# Interface chemistry of a minibinder against a Rhodospirillales XRE family transcriptional regulator

Target sequence: MTDRYIYHRDEFENDCIFFISEDLYEARTEKRLSLREVSYATGVPLEQIDLLECCPKEIDFRIIVKLLDFYQIRLNLGRDFFPDLPQDCLKKYFQP

Starting binder sequence: SDQVQRIIERLEAVQDIVSPDEKTARIEEIIAEAPIPEEQKEKVREQLARAAELSGEEREHDFRRVENRILYEAEKSVRRNLYQQLQQ

Predicted complex (target, then binder):
Amino acid sequence: MTDRYIYHRDEFENDCIFFISEDLYEARTEKRLSLREVSYATGVPLEQIDLLECCPKEIDFRIIVKLLDFYQIRLNLGRDFFPDLPQDCLKKYFQP
Amino acid sequence: SDQVQRIIERLEAVQDIVSPDEKTARIEEIIAEAPIPEEQKEKVREQLARAAELSGEEREHDFRRVENRILYEAEKSVRRNLYQQLQQ
């Protein structure tokens, strides 16, 4: 249990960082914005935006939230964070 | 792991290459030899081709994206291989 828990946490974290990194890059390039333009608009240092779009090993989630807010990207914490819960239980919390 | 460390060393050797064509060719060799599933190799190759068409700071940014994606995919594959070996 401990080995599987550590394994899944590391892989899950890395996958989350990769997908967030891809979404940030795609949002910026779809809007045809430069790194400098996003930096000016958000107050986030350019080098941190650059790093976040390059699948970094470590992240600052507070900076990610600022960028997601700027791009109007919604962060949905859905079923994929609770794989052990029955689907009926999740419907109770995520459907009328 | 030794495979990921070798990739790091090869990518470090590429950093000083000025010609985009030479840099692309060296990175393509790294992708081909990396322990990455073939479907992911194709996605990285497409990303590399798009990066090579850019210039200036945008090209450098997108090359860094390619380099770090190679490491991400390689580390993931090596980790999954290790777990498969331990279950046998």

The site on the regulator is largely helical and acidic. Target Glu11, Asp15, Glu22, Asp50 and Glu53 supply carboxylates, while target Phe18, Tyr25 and Leu35 offer packing surfaces. The 88-residue binder meets them through helix 4, where all mutations lie unless stated otherwise. Residues not marked as the target's belong to the binder.

Structures and outcomes alike are computed, with nothing measured in the laboratory. Each mutant derives from the current lead, and its mutations are carried forward only if it replaces that lead.

## Mutant 1

In the starting design, p.Arg69His/p.Glu75Tyr/p.Lys76Asp/p.Arg79Lys is predicted to be unfavorable to binding. Asp76 replaces a salt bridge to target Asp15 with a probably repulsive like charge. The pose shifts, and position 79 switches its bridge from target Asp10 to target Asp15. His69 stays against target Phe18, while Tyr75 only grazes target Asn14.

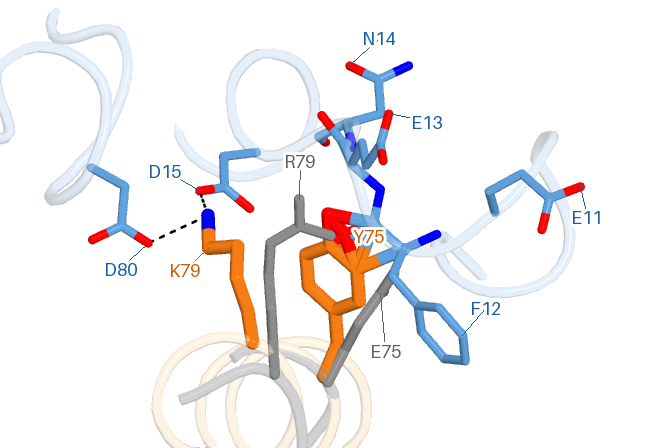
p.Arg79Lys/p.Glu75Tyr near target Asn14 and Asp15, with old side chains gray, new ones orange and target residues blue. Here and below, any dashes link polar atoms that lie close in one sampled model; the discussion ignores those that don't recur across predictions.

## Mutant 2

For p.Tyr72Phe/p.Arg79Leu/p.Arg80Lys/p.Tyr83Met, the computed verdict is destabilized binding. Phe72 preserves the ring's packing but lacks the hydroxyl that bonds to target Asp15. Positions 79 and 80 lose their bridges to target Asp10 and Glu11. Packing of Leu79 and Met83 against target Tyr7 apparently cannot compensate.

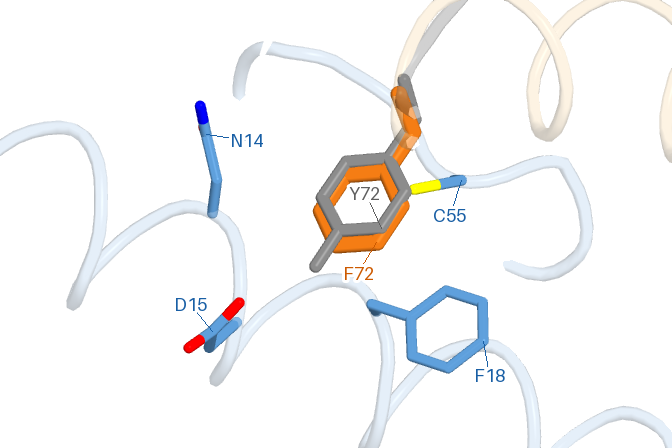
p.Tyr72Phe beside target Asp15 and Phe18.

## Mutant 3

Predicted affinity after p.Glu57Tyr/p.Asp62Gly/p.Arg64Val is greatly reduced. In the current lead, Glu57 and Arg64 pair with target Arg36 and Asp50, and Asp62 hydrogen-bonds to target Tyr25. Removing these charged groups together plausibly explains why the mutant cannot be placed reliably.

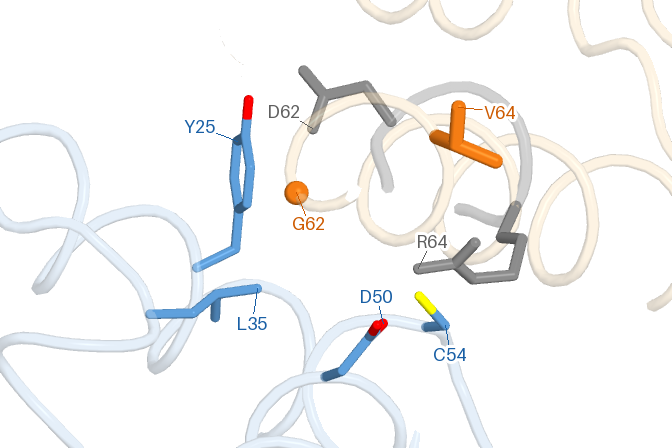
p.Arg64Val/p.Asp62Gly, overlaid on the earlier pose, near target Tyr25 and Asp50.

## Mutant 4

If p.His61Tyr/p.Arg64Tyr/p.Arg69Val/p.Arg79Leu is introduced, severe impairment is expected. His61 normally hydrogen-bonds to target Asp50 and Glu53, where tyrosine may be too large. Losing the arginines also removes charge complementary to the site. These remain inferences, as no dependable pose emerges.

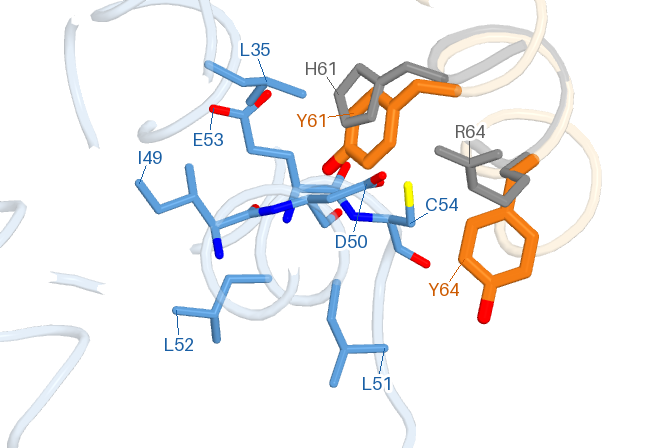
p.His61Tyr/p.Arg64Tyr, overlaid on the earlier pose, near target Asp50 and Glu53.

## Mutant 5

In the p.His61Asn/p.Arg65His/p.Tyr83Asn mutant, modelled recognition is poorer than in the current lead. Asn61 still touches target Leu35 but loses histidine's hydrogen bonds. His65 offers target Glu22 a hydrogen bond in place of a salt bridge, and Asn83 leaves target Tyr7. The shifted binder gains contacts through Gln47 and Arg50, seemingly too little compensation.

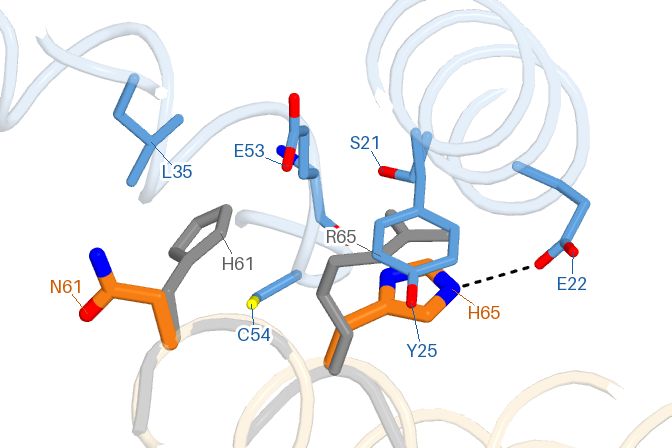
p.Arg65His/p.His61Asn near target Glu22, Leu35 and Glu53.

## Mutant 6

Here p.His61Asn/p.Glu75Tyr/p.Arg79Asp/p.Gln87Arg sharply lowers predicted binding. The pose is uncertain, but Asn61 may again miss histidine's partners, and Asp79 reverses a charge that pairs with target Asp10. Positions 75 and 87 have little contact to lose.

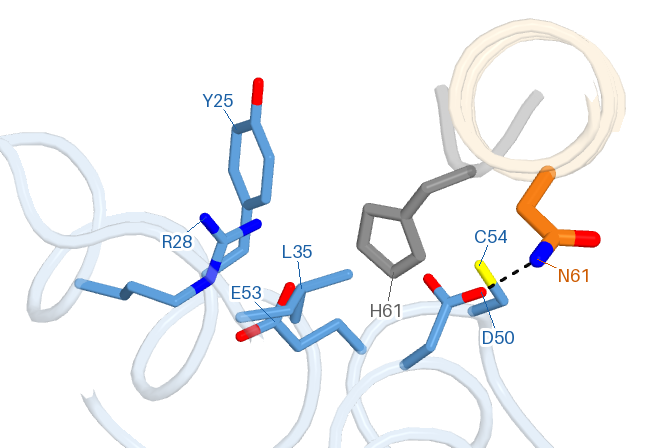
p.His61Asn near target Leu35, Asp50 and Glu53.

## Mutant 7

From the prediction, p.Tyr83Gln seems favorable to binding. Tyrosine rests against target Tyr7, whereas glutamine lies against target Tyr5. A slimmer, flexible polar side chain may fit better beside this loop. The mutant becomes the current lead.

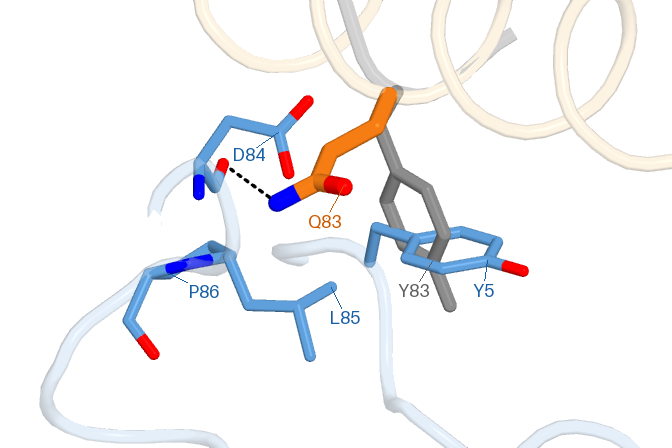
p.Tyr83Gln beside target Tyr5.

## Mutant 8

For p.Arg64Trp/p.Arg65Glu/p.Gln83Leu, the computed verdict is strong destabilization. The arginines that bridge to target Asp50 and Glu22 disappear, along with the newly adopted glutamine. Glu65 would probably repel nearby carboxylates, although no trustworthy pose is available to show this.

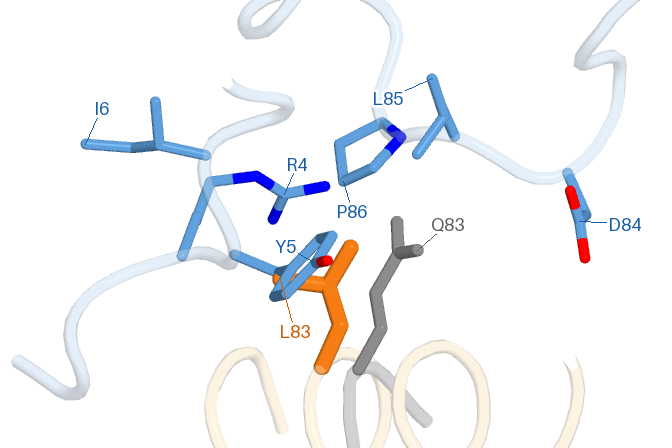
p.Gln83Leu, overlaid on the earlier pose, near target Tyr5.

## Mutant 9

Expected affinity after p.Asp62Glu/p.Arg64Phe/p.Arg79Phe is much reduced. Glu62 and Phe79 preserve the contacts with target Tyr25 and Glu11, respectively. Phe64 exchanges the bridge to target Asp50 for packing against target Leu51 and Cys54, and the binder moves. That lost charge pair is the likeliest cause, though it is not tested alone.

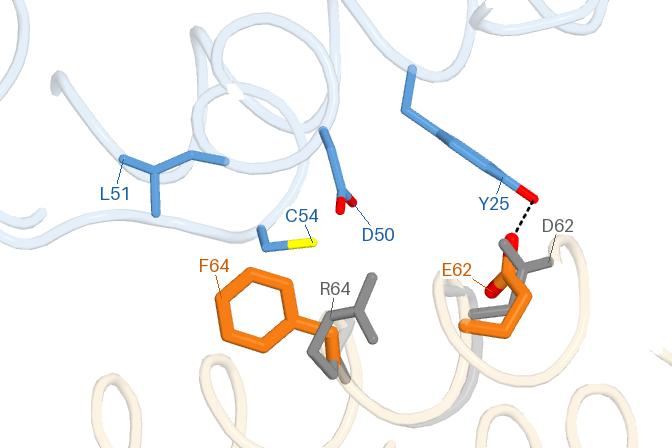
p.Arg64Phe/p.Asp62Glu near target Tyr25, Asp50 and Leu51.

## Mutant 10

If p.Lys76Glu is introduced, the prediction is severe impairment. Lysine only brushes target Asp15 in the current lead, but glutamate puts a like charge beside it. Repulsion probably drives the accompanying displacement, which breaks the distant bridge from Glu57 to target Arg36. Even a light contact can thus be sensitive to charge.

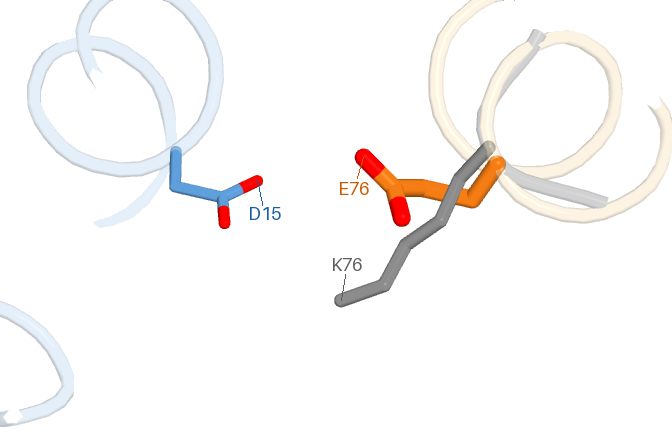
p.Lys76Glu beside target Asp15.

## Mutant 11

With p.Glu57Lys/p.Arg69Lys/p.Gln83Leu, modelled recognition is far poorer than in the current lead. Charge reversal at position 57 abolishes the bridge to target Arg36, and Leu83 loses target Tyr5 as the pose changes. Lys69 retains target Phe18 and adds a bridge to target Glu22, apparently without offsetting those losses.

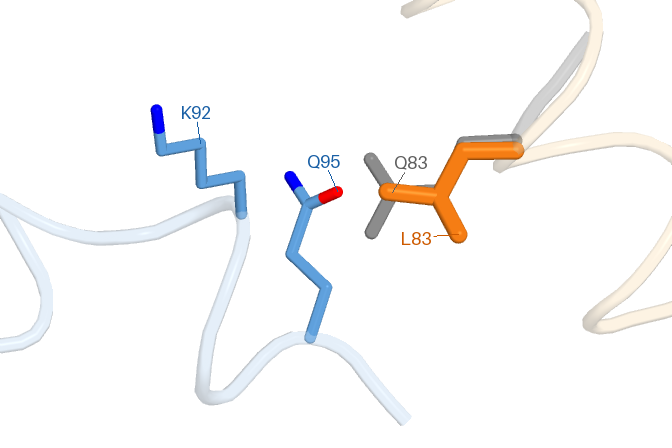
p.Gln83Leu with target Lys92 and Gln95.

## Mutant 12

Here p.Asp62Tyr/p.Arg64Glu/p.Tyr72Met/p.Lys76Arg greatly lowers computed binding. The complex is too uncertain to assign contacts. In the previous arrangement, Glu64 would face the like charge of target Asp50, and Met72 would lack the ring and hydroxyl that engage target Phe18 and Asp15.

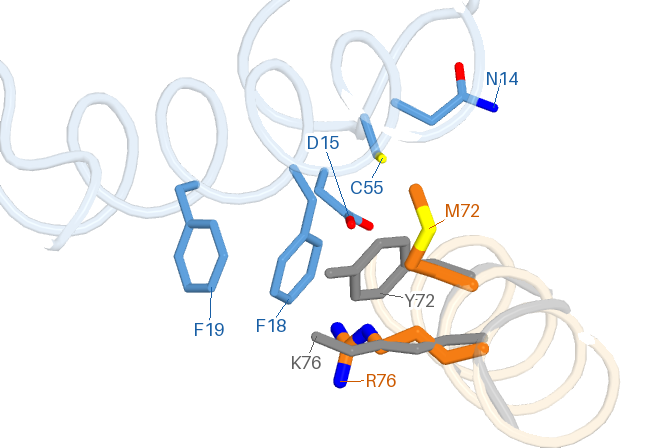
p.Tyr72Met/p.Lys76Arg, overlaid on the earlier pose, near target Asp15 and Phe18.

## Mutant 13

From the prediction, p.His61Asn/p.Arg79Asn/p.Gln83Tyr/p.Gln87Trp seems highly unfavorable. It replaces the hydrogen-bonding His61 and undoes the gain at position 83, both plausible costs. Without a reliable pose, the effects of shortening residue 79 beside target Glu11 and enlarging residue 87 near target Arg4 remain unclear.

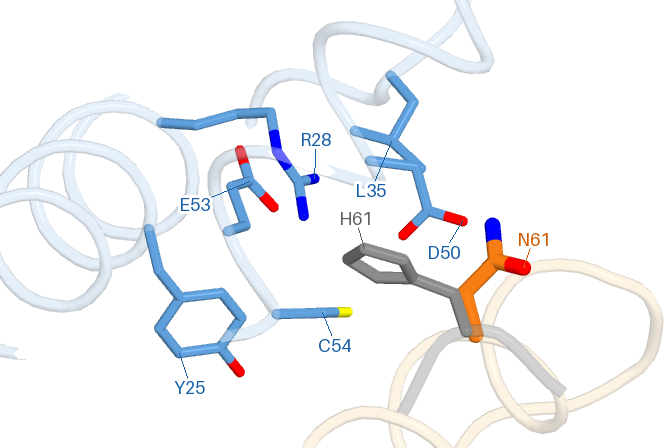
p.His61Asn near target Arg28, Asp50 and Glu53.

## Mutant 14

For p.Arg80Ser, the computed verdict is destabilized binding. Arginine only skims target Asp84 in the current lead, and serine makes no lasting contact as the binder shifts. These contacts explain little, but longer-range attraction to the acidic surface may matter.

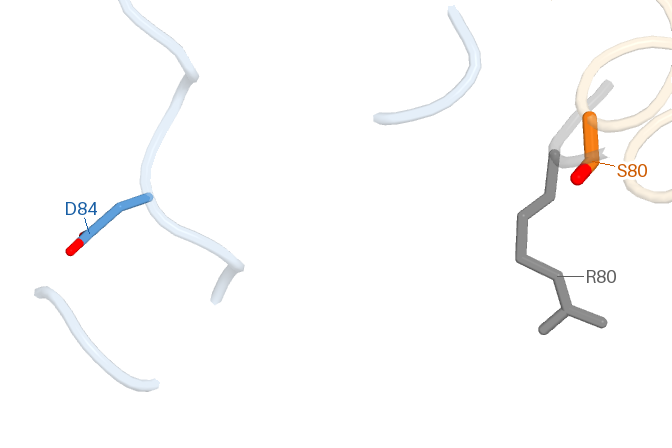
p.Arg80Ser near target Asp84.

## Mutant 15

Predicted affinity after p.Asn81Gln/p.Gln85Ala/p.Gln87Asn is improved. Asn87 turns a glancing contact with target Arg4 into a hydrogen bond to its backbone, while Lys76 gains a bridge to target Glu11. Positions 81 and 85 stay off the interface, although alanine may support the helix. No single contribution is isolated, and all three mutations enter the current lead.

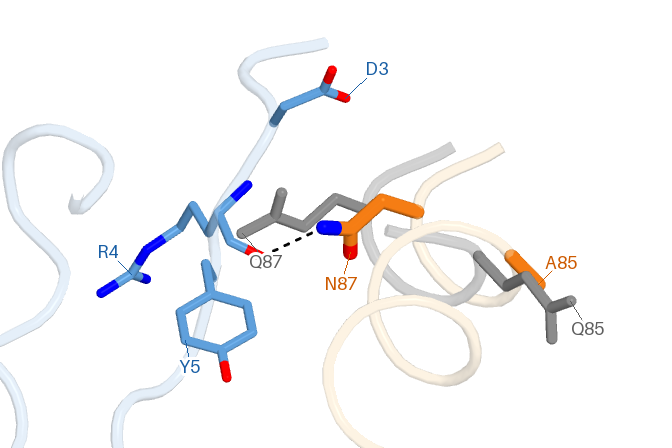
p.Gln87Asn/p.Gln85Ala with target Arg4 and Tyr5.

## Mutant 16

If p.Ile8Glu/p.Glu67Leu/p.Asn68Gly/p.Arg69His is introduced, improvement is expected. Position 8 in helix 1, previously without a target partner, now bridges to target Lys57. His69 keeps the packing against target Phe18, Leu67 stays off the interface, and Arg64 gains contact with target Cys54. The gains may outweigh the hydrogen bonds that positions 68 and 87 lose to the backbones of target Cys54 and Arg4. This mutant becomes the current lead.

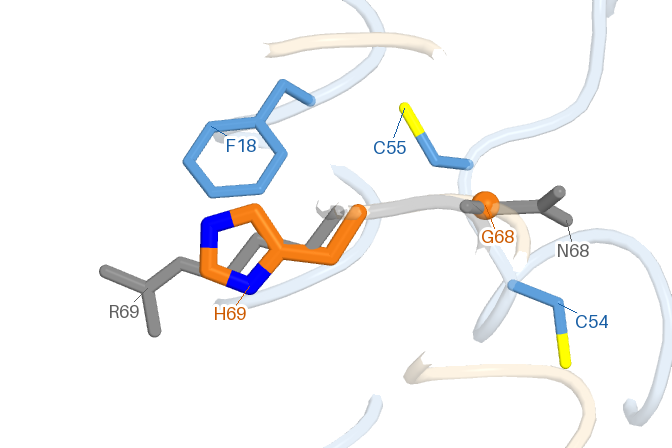
p.Asn68Gly/p.Arg69His near target Phe18, Cys54 and Cys55.

## Mutant 17

With p.Arg65Tyr/p.His69Phe/p.Leu71Ser/p.Arg80Gly, modelled recognition is far poorer than in the current lead. Tyr65 reduces the bridge with target Glu22 to a hydrogen bond and loses target Glu53 and Cys54. Gly80 gives up target Tyr5 and Glu11, and Ser71 loses a faint contact with target Lys57. Phe69 still meets target Phe18 in the altered pose, so the missing arginines seem the likelier cause.

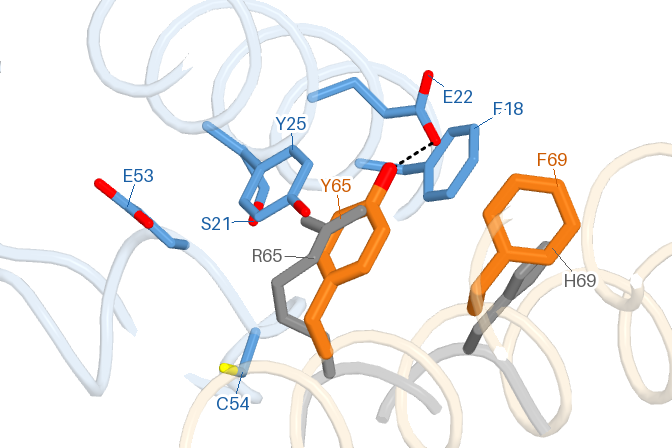
p.Arg65Tyr/p.His69Phe near target Phe18, Glu22 and Tyr25.

## Mutant 18

Here p.Tyr72Arg/p.Lys76Arg/p.Arg79Thr/p.Arg80Tyr lowers predicted binding. Arg72 and Arg76 both pair with target Asp15, but position 72 no longer lies against target Asn14. Although Thr79 still touches target Glu11, that carboxylate loses its bridges from positions 76 and 80, suggesting that the placement of positive charge matters.

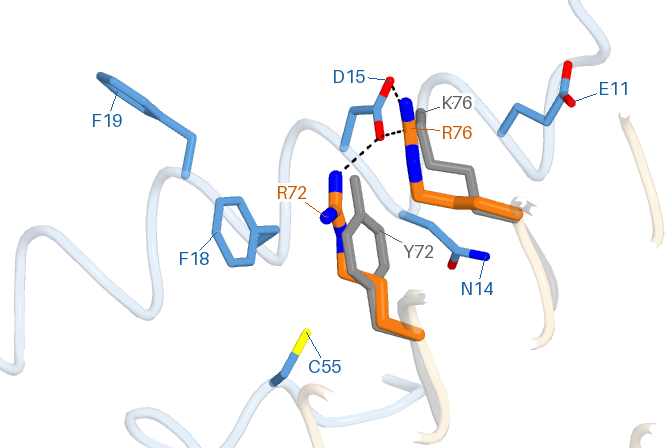
p.Tyr72Arg/p.Lys76Arg near target Glu11, Asp15 and Phe18.

## The final design and the target's preferences

Mutant 16 is the best design overall and is predicted to bind far better than the start. It carries p.Ile8Glu/p.Glu67Leu/p.Asn68Gly/p.Arg69His/p.Asn81Gln/p.Tyr83Gln/p.Gln85Ala/p.Gln87Asn.

Final binder sequence: SDQVQRIEERLEAVQDIVSPDEKTARIEEIIAEAPIPEEQKEKVREQLARAAELSGEEREHDFRRVLGHILYEAEKSVRRQLQQALNQ

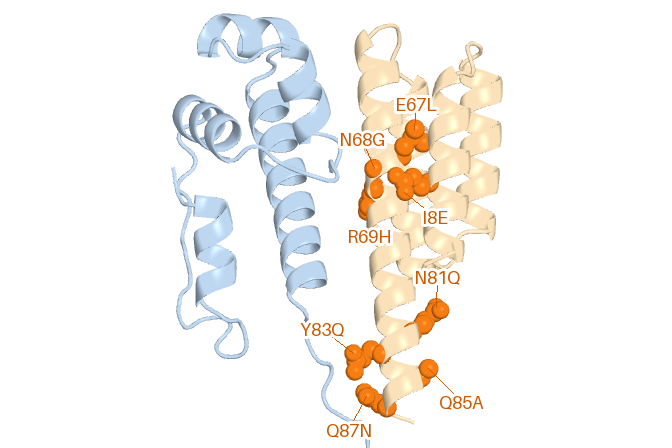
The final complex, with the target pale blue, the binder pale orange and side chains that differ from the start as orange spheres.

The predictions favor a helix that matches the target's carboxylates with positive side chains: Arg64 for target Asp50, Arg65 for target Glu22, Lys76 for target Glu11 and Asp15, and Arg80 for target Glu11. They also favor rings that both pack and hydrogen-bond, namely His61 at target Asp50 and Glu53, and Tyr72 at target Asp15 and Phe18.

Acidic residues suit places with a complementary partner: Glu57 with target Arg36, Asp62 with target Tyr25 and possibly Glu8 with target Lys57. Glutamine is preferred to tyrosine at position 83, while several side chains at position 69 can rest against target Phe18.

Only positions 76, 80 and 83 are tested singly, so the other preferences are inferred from combinations. Within that limit, the predictions argue against placing acids opposite target carboxylates, replacing His61, or trading the salt bridges of Arg64 and Arg65 for aromatic or aliphatic packing.